# Reading a Binding Surface: Mutations in a Helical Minibinder Against RadC

The target is the DNA repair protein RadC from Aquimarina, possibly a single domain of it. The binder is a 65-residue minibinder built from three helices.

Target sequence: MKTTNTLLSKVSEAKIIYANKVKACDRIKIKWSKDAALLFKESWDYDTIDAFETFKAMYLNRTNQVLAIVTISTGGISYALADPAKVFCGAIKCLASGIILCHNHPSGSLTPSNADKKLTERMKHAGEILGITILDHLIISREGYRSIADEGEL

Starting binder sequence: MRVTLEDVIAFIFEYMDANPDATIEEVQEAAFQLMEIGSDISPEERSRLDRRFEENRERIRRALS

Folding the sequences together gives this model.
């Protein structure tokens, strides 16, 4: 019926940037944190990157090819910045085996806060329950990025 | 009324928080009982969730060996 295509909530409200347009052989492969940072920054709204926090998830298959990038939350409320249920629901819907998390600091600081580290640990624990690996958590700004995994804290 | 996939995943995390000693099998069974009361979860989504539990069970088995 005419409402079948209006089930976009099952695809996520966020833009799915790569998986639907690209053949498997042409998918972007993530080898280093800088690969993920570049892709996230290309997906980011640079009109707002200095204004408020946005949290995104990148979903990857077993060979670290990008399946999708989705926006999880916008306008950052500390305790609800990223809902694990929403993050992992997206992973199941697109058959991800790995996730890279990313959010921006409007201030330009790339230093992970204690809240960022606690969120990362909670996501990692949730992933262990579902057998989905949290590969990294990136912090970005207009000028650069920081990888929590590269810092040895993942 | 209708339980979404997101609702089931939220339930899984809440169940594990309340039941830290639960096995993966117990968590999977509780999630299936929730889905049976009326869900918008497609057979494909259910199959994907089941696969995640099976893969996690295999990962844990390897880590213990």
């Amino acid at each position: 019926m005419k409402t079948t295509n209006t089930l976009l909530s099952k695809v996520s409200e966020a833009k799915i940037i790569y998986a639907n347009k690209v053949k498997a052989c042409d998918r972007i492969k993530i080898k280093w944190s800088k690969d993920a940072a570049l892709l996230f920054k290309e997906s980011w709204d640079y009109d707002t990157i200095d204004a408020f926090e946005t949290f995104k998830a990148m979903y990857l298959n077993r060979t670290n090819q990008v399946l999708a990038i989705v926006t999880i939350s916008t306008g950052g409320i500390s305790y609800a910045l990223a809902d694990p249920a929403k993050v992992f629901c997206g992973a199941i819907k697109c058959l991800a085996s790995g996730i890279i998390l990313c959010h921006n600091h409007p201030s330009g600081s790339l230093t992970p806060s204690n809240a960022d580290k606690k969120l990362t640990e909670r996501m990692k624990h949730a992933g262990e329950i579902l057998g989905i690996t949290i590969l990294d958590h990136l912090i970005i700004s207009r000028e650069g990025y920081r990888s929590i995994a590269d810092e040895g804290e993942l | 009324m209708r339980v979404t996939l997101e609702d089931v995943i939220a339930f899984i995390f809440e169940y594990m928080d309340a039941n830290p000693d639960a096995t993966i099998e117990e968590v999977q069974e509780a999630a299936f009982q929730l889905m049976e009361i009326g869900s918008d979860i497609s057979p494909e989504e259910r199959s994907r969730l089941d696969r995640r539990f099976e893969e996690n069970r295999e990962r844990i088995r390897r880590a213990l060996s």

Every structure and every binding verdict here is computed; none is measured in a laboratory.

The target's site has a greasy middle and charged edges. One target helix offers A85, F88, C89 and I92, with K93 at its end; another offers A126, I129 and L130. Around them lie D83, R62 and R122, and loops that expose backbone near L95, A96 and G131. In the starting design, binder helix 1 lays L5, I9, F13 and M16 over the greasy middle, and E6 sits close to D83. Helix 3 adds R48, which reaches the backbone of K93, E55, which pairs with R62, and N56 and R59, which reach the backbone near E128. Helix 2 has no steady contact with the target.

Each mutant below is compared with the running best, which changes only when a mutant is predicted to beat it.

## 1. L5Q, E6Q, R51A and R52W

On helix 1, L5 packs against C89, I92 and K93, while E6 touches A85, K86 and C89 with its negative charge near that of D83. On helix 3, R51 has no steady contact and R52 only grazes the target. Does the mutant carrying all four mutations show enhanced predicted affinity over the running best?

Prediction: No, strongly diminished. The starting design stays the running best. The mutant has no reliable modelled pose, so its new contacts cannot be read. One plausible factor is L5Q, which puts a polar side chain where a greasy one was packed, but the four mutations are not separated.

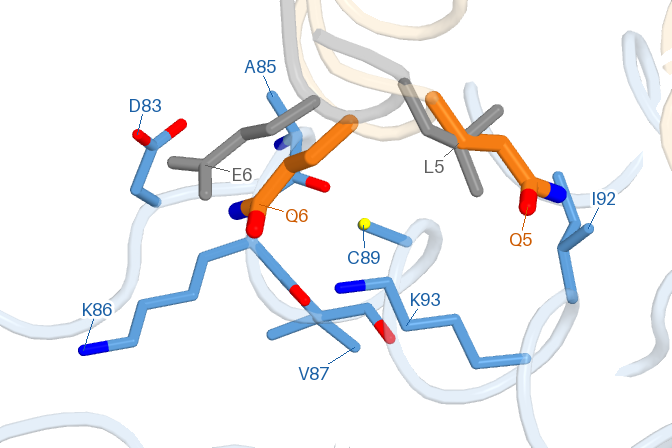
The L5Q and E6Q mutations laid onto the earlier design's pose, with the old side chains in gray, the new ones in orange and target residues including D83, C89 and I92 in blue. Here and below, any dashes link polar atoms that lie close in one sampled model; the text goes by what most predictions agree on, which may be fewer bonds.

## 2. I24K

I24 lies on helix 2 and makes no steady contact with the target in the running best. Is the I24K mutant predicted to bind the target more strongly?

Prediction: No, it appears to bind more weakly, and the running best is unchanged. The pose is too uncertain to show what K24 does. Since I24 has no steady contact to lose, the contacts do not explain the result.

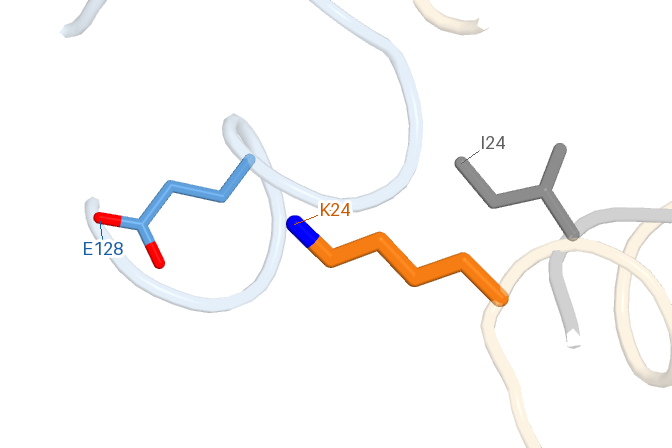
The I24K mutation laid onto the earlier design's pose, with target residue E128 drawn.

## 3. F32K

F32, also on helix 2, has no steady contact with the target. Is F32K a predicted upgrade over the running best for binding?

Prediction: No, it's a sideways move, and the running best stays. K32 does not touch the target either. Elsewhere, I12 and I24 now pack on I129 and Q28 hydrogen-bonds to its backbone, while E6 loses C89. A position facing away from the target can probably swap a greasy side chain for a charged one at little cost to binding.

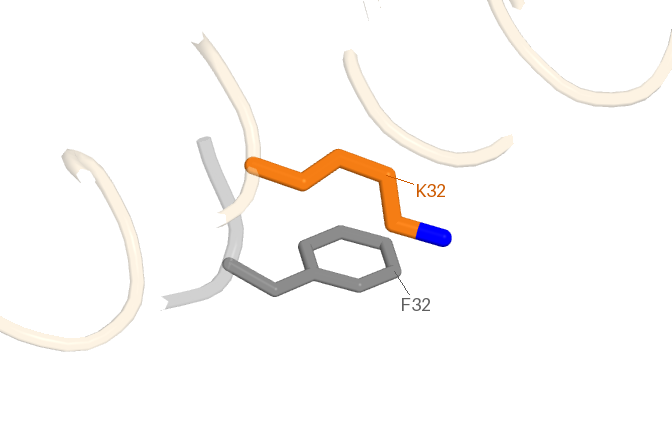
The F32K mutation, with no target residue close enough to be drawn.

## 4. R48W

R48 on helix 3 packs on I92 and L95 and hydrogen-bonds to the backbone of K93. Does the R48W mutant show enhanced predicted affinity over the running best?

Prediction: No, diminished, so R48 remains in the running best. W48 has no dependable modelled contacts. Tryptophan is bulky and uncharged, and it may fit poorly at a spot that is greasy on one side and polar on the other.

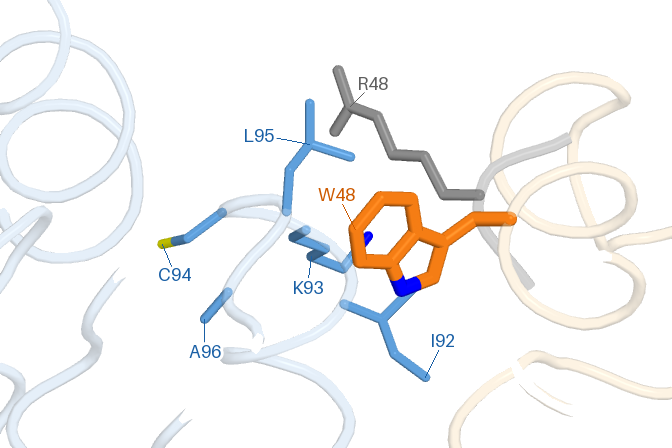
The R48W mutation beside target residues I92, K93 and L95.

## 5. E6Y, F13L, V27I and G38A

E6 sits near the like charge of D83 and packs on A85, K86 and C89. F13, further along helix 1, packs on P84, A85, F88, A126 and L130. V27 on helix 2 and G38 in a loop have no steady contact. Is the mutant with these four mutations predicted to bind the target more strongly?

Prediction: Yes, it appears to bind more strongly, and it becomes the running best. Y6 now hydrogen-bonds to D83 and packs on D83, A85 and K86. L13 keeps P84 and A85 and adds R122, I27 packs on I129, and A38 touches nothing. Replacing a repelled acid with a neutral, hydrogen-bonding side chain is a likely contributor, though the gain belongs to the set.

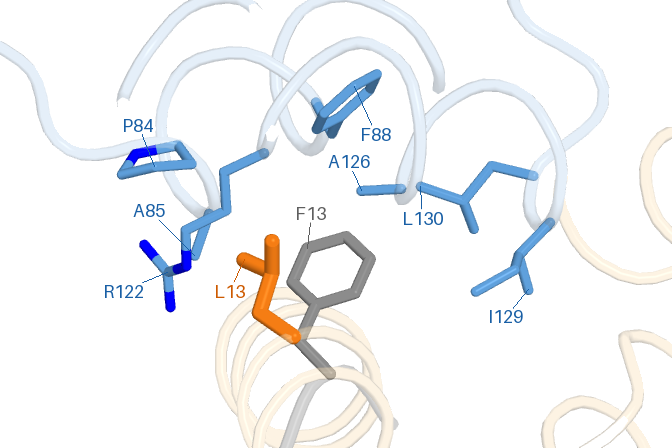
The F13L mutation among target residues P84, A85, F88, R122 and A126.

## 6. I9L, I27E, R51K and R52E

In the new running best, I9 packs on A85, F88 and C89, and I27 packs on I129. R51 only brushes L95, while R52 hydrogen-bonds to the backbone of L95 and A96 with its positive charge near R62. Is this four-part mutant a predicted upgrade over the running best for binding?

Prediction: No, it's a steep downgrade, and the running best holds. No trustworthy pose emerges. I27E places a charge where a greasy side chain met I129, which may hurt, but the other three mutations could share the blame.

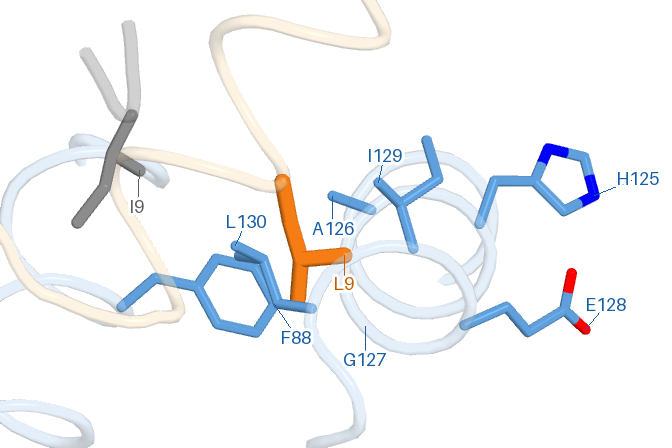
The I9L mutation laid onto the earlier design's pose, with target residues including F88, A126, I129 and L130 drawn.

## 7. Y6W and L13W

Y6 hydrogen-bonds to D83 and packs on A85 and K86. L13 packs on P84, A85 and R122. Does the Y6W and L13W mutant show enhanced predicted affinity over the running best?

Prediction: No, it is greatly diminished, and Y6 and L13 stay. The modelled pose is too unsure to assign contacts to either tryptophan. Two larger side chains on the same helix may crowd a surface that the smaller pair fits, but the mutations are tested only together.

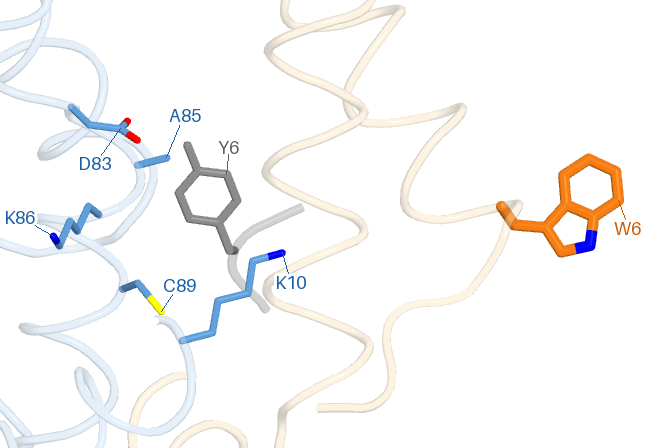
The Y6W mutation laid onto the earlier design's pose, near target residues D83, A85, K86 and C89.

## 8. L5W and I9W

L5 packs on C89, I92 and K93, and I9 packs on A85, F88 and C89. Both come from helix 1. Is the L5W and I9W mutant predicted to bind the target more strongly?

Prediction: No, it appears to bind far more weakly, and the running best is kept. Again the pose cannot be trusted in detail. Tryptophan is greasy, so lost greasiness is not the obvious problem; its size is the likelier one.

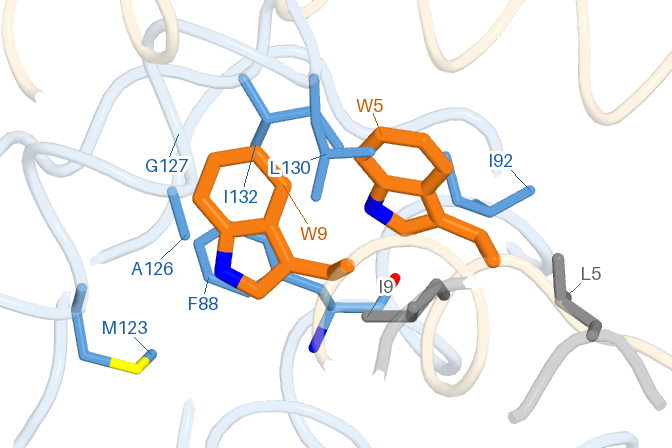
The L5W and I9W mutations laid onto the earlier design's pose, with target residues including F88, I92, A126 and L130 drawn.

## 9. R48S and F53Y

On helix 3, R48 packs on I92 and L95 and hydrogen-bonds to the backbone of K93, while F53 packs on L130. Is the R48S and F53Y mutant a predicted upgrade over the running best for binding?

Prediction: No, it's a large downgrade, and neither mutation is carried forward. The new contacts are unresolved. Serine is too short to replace much of arginine's packing, and tyrosine brings a polar hydroxyl to a greasy contact; either could matter.

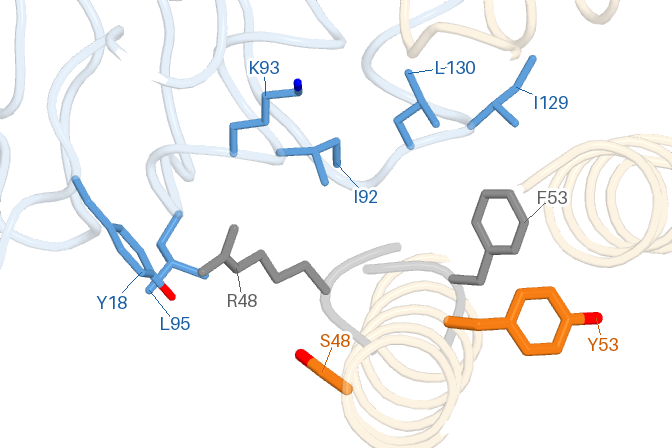
The R48S and F53Y mutations laid onto the earlier design's pose, with target residues including I92, K93, L95 and L130 drawn.

## 10. A10V, L13A, R48S and R52P

A10 barely meets A85. L13 packs on P84, A85 and R122, R48 covers I92 and L95, and R52 hydrogen-bonds to the backbone of L95 and A96. Does the mutant with all four mutations show enhanced predicted affinity over the running best?

Prediction: No, heavily diminished, and the running best stands. There is no firm pose to inspect. Proline tends to disrupt helices, and R52P falls within helix 3, so it is a reasonable suspect among the four.

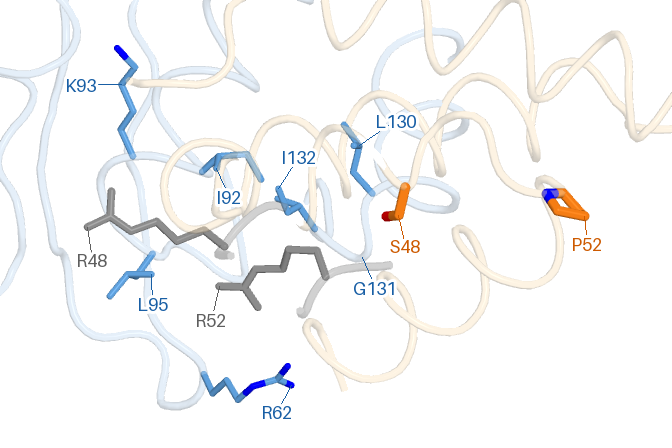
The R48S and R52P mutations laid onto the earlier design's pose, with target residues including R62, I92, L95 and G131 drawn.

## 11. L49M

L49 on helix 3 packs on I92. Is the L49M mutant predicted to bind the target more strongly?

Prediction: No, it appears comparable, so L49 stays in the running best. M49 still packs on I92 and also reaches L130. The two side chains are both greasy and similar in size, which probably explains the small effect.

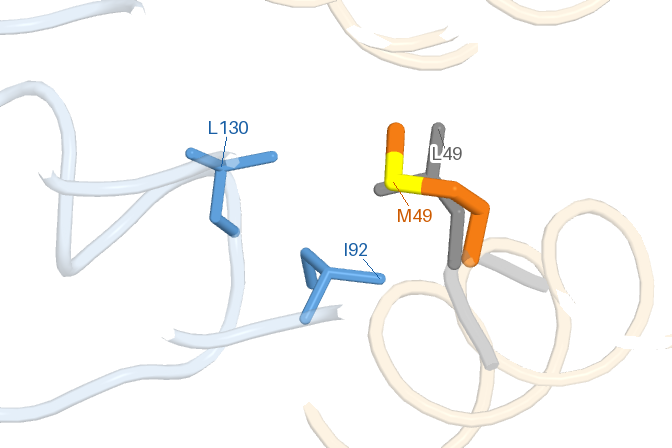
The L49M mutation beside target residues I92 and L130.

## 12. A10Q and N56Q

A10 on helix 1 barely meets A85. N56 on helix 3 hydrogen-bonds to the backbone of E128. Is the A10Q and N56Q mutant a predicted upgrade over the running best for binding?

Prediction: Yes, it's a large upgrade, and it becomes the running best. Q10 now packs on A85. Q56 keeps the hydrogen bond to the backbone of E128 and packs on E128 and G131. Both new side chains are longer and can cover more of the target, a likely reason, though their shares are unknown.

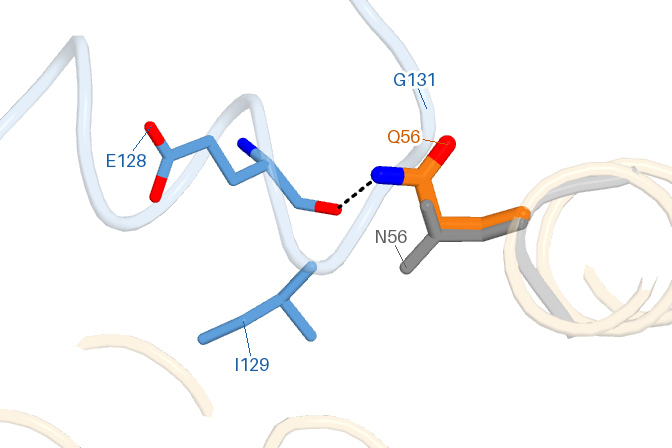
The N56Q mutation beside target residues E128, I129 and G131.

## 13. I24K

The mutation from the second problem returns in a new setting: I24 now packs on E128 and I129. Does the I24K mutant show enhanced predicted affinity over the running best?

Prediction: No, markedly diminished, and I24 stays. K24 forms a salt bridge with E128, yet R52 loses its packing on I92 and Q56 loses G131. The new charge pair apparently does not repay the lost greasy contact with I129.

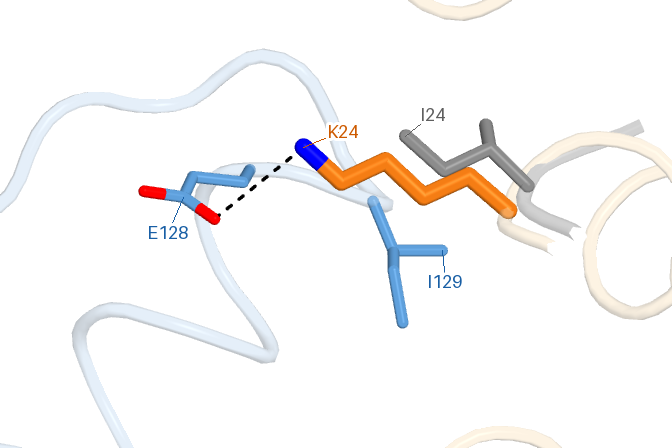
The I24K mutation, with the old binder laid onto the new pose and target residues E128 and I129 drawn.

## 14. F53L

F53 on helix 3 packs on L130. Is the F53L mutant predicted to bind the target more strongly?

Prediction: No, it appears to bind much more weakly, and F53 is retained. L53 still packs on L130, and R52 gains S97, but I24 loses E128 and R48 loses a hydrogen bond to the backbone of I92. These shifts look too small to explain so large a drop; the loss of a bigger, aromatic side chain may contribute.

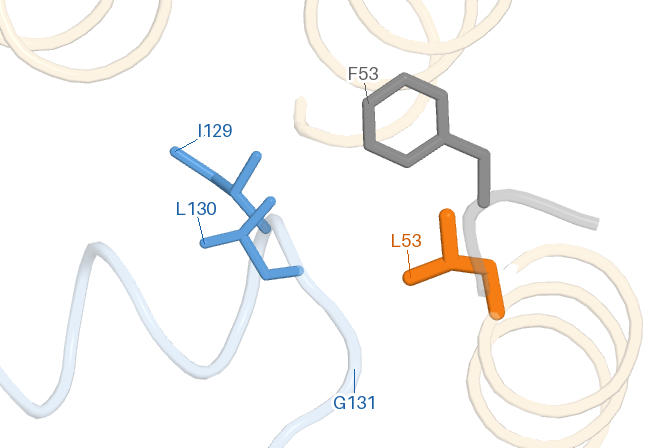
The F53L mutation beside target residues I129, L130 and G131.

## 15. I9K and R52A

I9 packs on A85, F88 and C89. R52 packs on I92 and I132 and hydrogen-bonds to the backbone of A96. Is the I9K and R52A mutant a predicted upgrade over the running best for binding?

Prediction: No, it's a severe downgrade, and the running best is unchanged. The pose is unreliable. I9K would set a positive charge against a greasy patch, and R52A removes a long side chain with several contacts; the pair cannot be untangled.

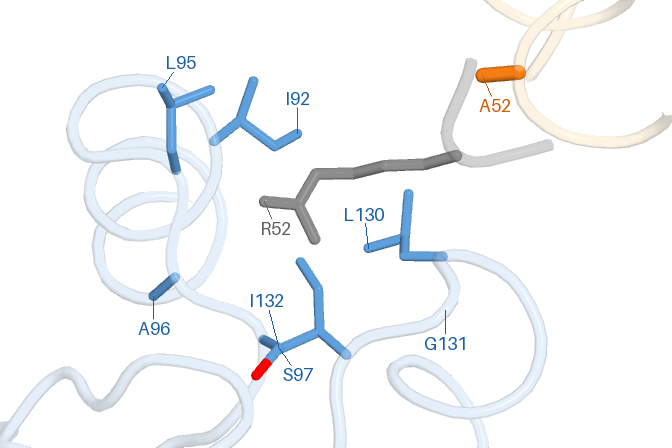
The R52A mutation laid onto the earlier design's pose, with target residues including I92, A96, G131 and I132 drawn.

## 16. R48E

R48 packs on I92 and L95 and hydrogen-bonds to the backbone of I92 and K93. Does the R48E mutant show enhanced predicted affinity over the running best?

Prediction: Yes, enhanced, and E48 enters the running best. E48 keeps the packing on I92 and L95 but loses the backbone hydrogen bonds. R51 moves near the like charge of R62, and R52 loses I132. The contacts alone do not account for the gain; a negative charge in the neighborhood of K93 may help, although no salt bridge is modelled.

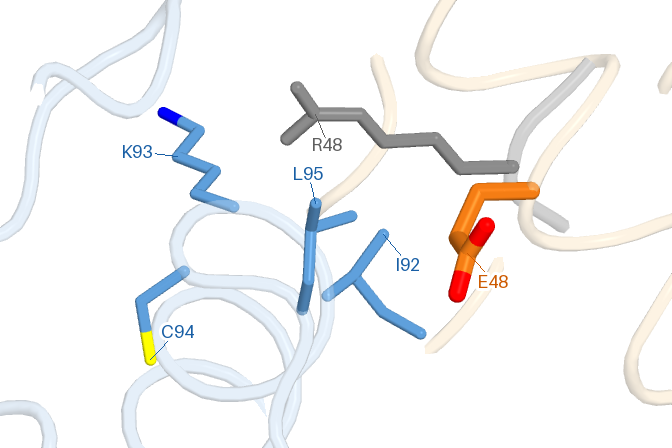
The R48E mutation beside target residues I92, K93, C94 and L95.

## 17. Q28I and F32K

On helix 2, Q28 hydrogen-bonds to the backbone of I129, and F32 has no steady contact. Is the Q28I and F32K mutant predicted to bind the target more strongly?

Prediction: Yes, it appears to bind more strongly, and it becomes the running best. I28 only skims I129, and K32 touches nothing. L13 gains packing on R122 and A126, while I24 loses E128. F32K alone is neutral in the starting design, so Q28I may matter more, but the direct contacts do not show why.

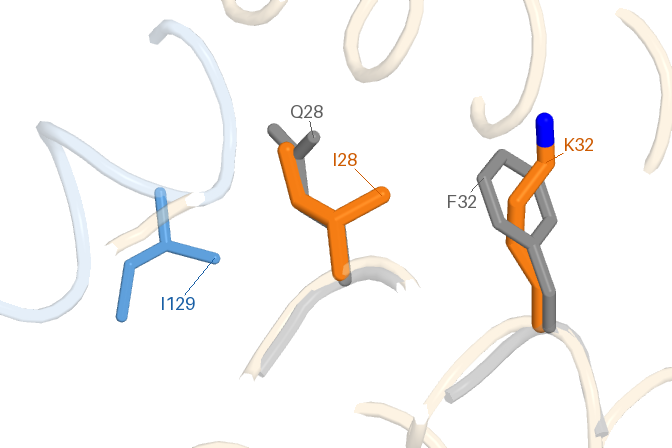
The Q28I and F32K mutations, with target residue I129 drawn.

## The final design

This last mutant is the overall best, and its predicted binding is far stronger than that of the starting design.

Final binder sequence: MRVTLYDVIQFILEYMDANPDATIEEIIEAAKQLMEIASDISPEERSELDRRFEEQRERIRRALS

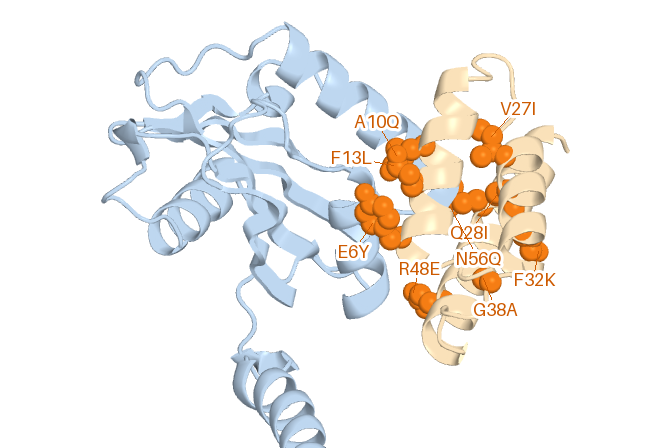
The whole final complex, with the target in pale blue, the binder in pale orange and the side chains that differ from the start as orange spheres.

## What this target wants from a binder

The predictions favor a greasy stripe on helix 1. L5, I9 and L13 cover the target's A85, F88, C89 and I92 region, and medium-sized aliphatic side chains serve there. Polar, charged or tryptophan replacements at L5 and I9 all appear in mutants that fall far behind, though always in company. Beside this stripe, Y6 suits D83 better than an acid seems to, with the same caveat.

Helix 2 needs a greasy residue at position 24, facing I129: lysine there is predicted to weaken binding both times it is tested alone. Position 32 faces away and tolerates lysine.

On helix 3, F53 against L130 is worth keeping, since even leucine costs much of the predicted binding. Position 49 accepts leucine or methionine. Position 48 favors glutamate over arginine and disfavors tryptophan. Q56 suits the backbone of E128 and the surface at G131, and R52 is best left alone, since every mutant that changes it fares far worse, always alongside other mutations. E55 and D17, which pair with the target's R62 and R122, are never tested, but their opposite charges make sense to preserve.

What to avoid, then, is charge against the greasy middle, oversized side chains along helix 1, and an acid beside D83.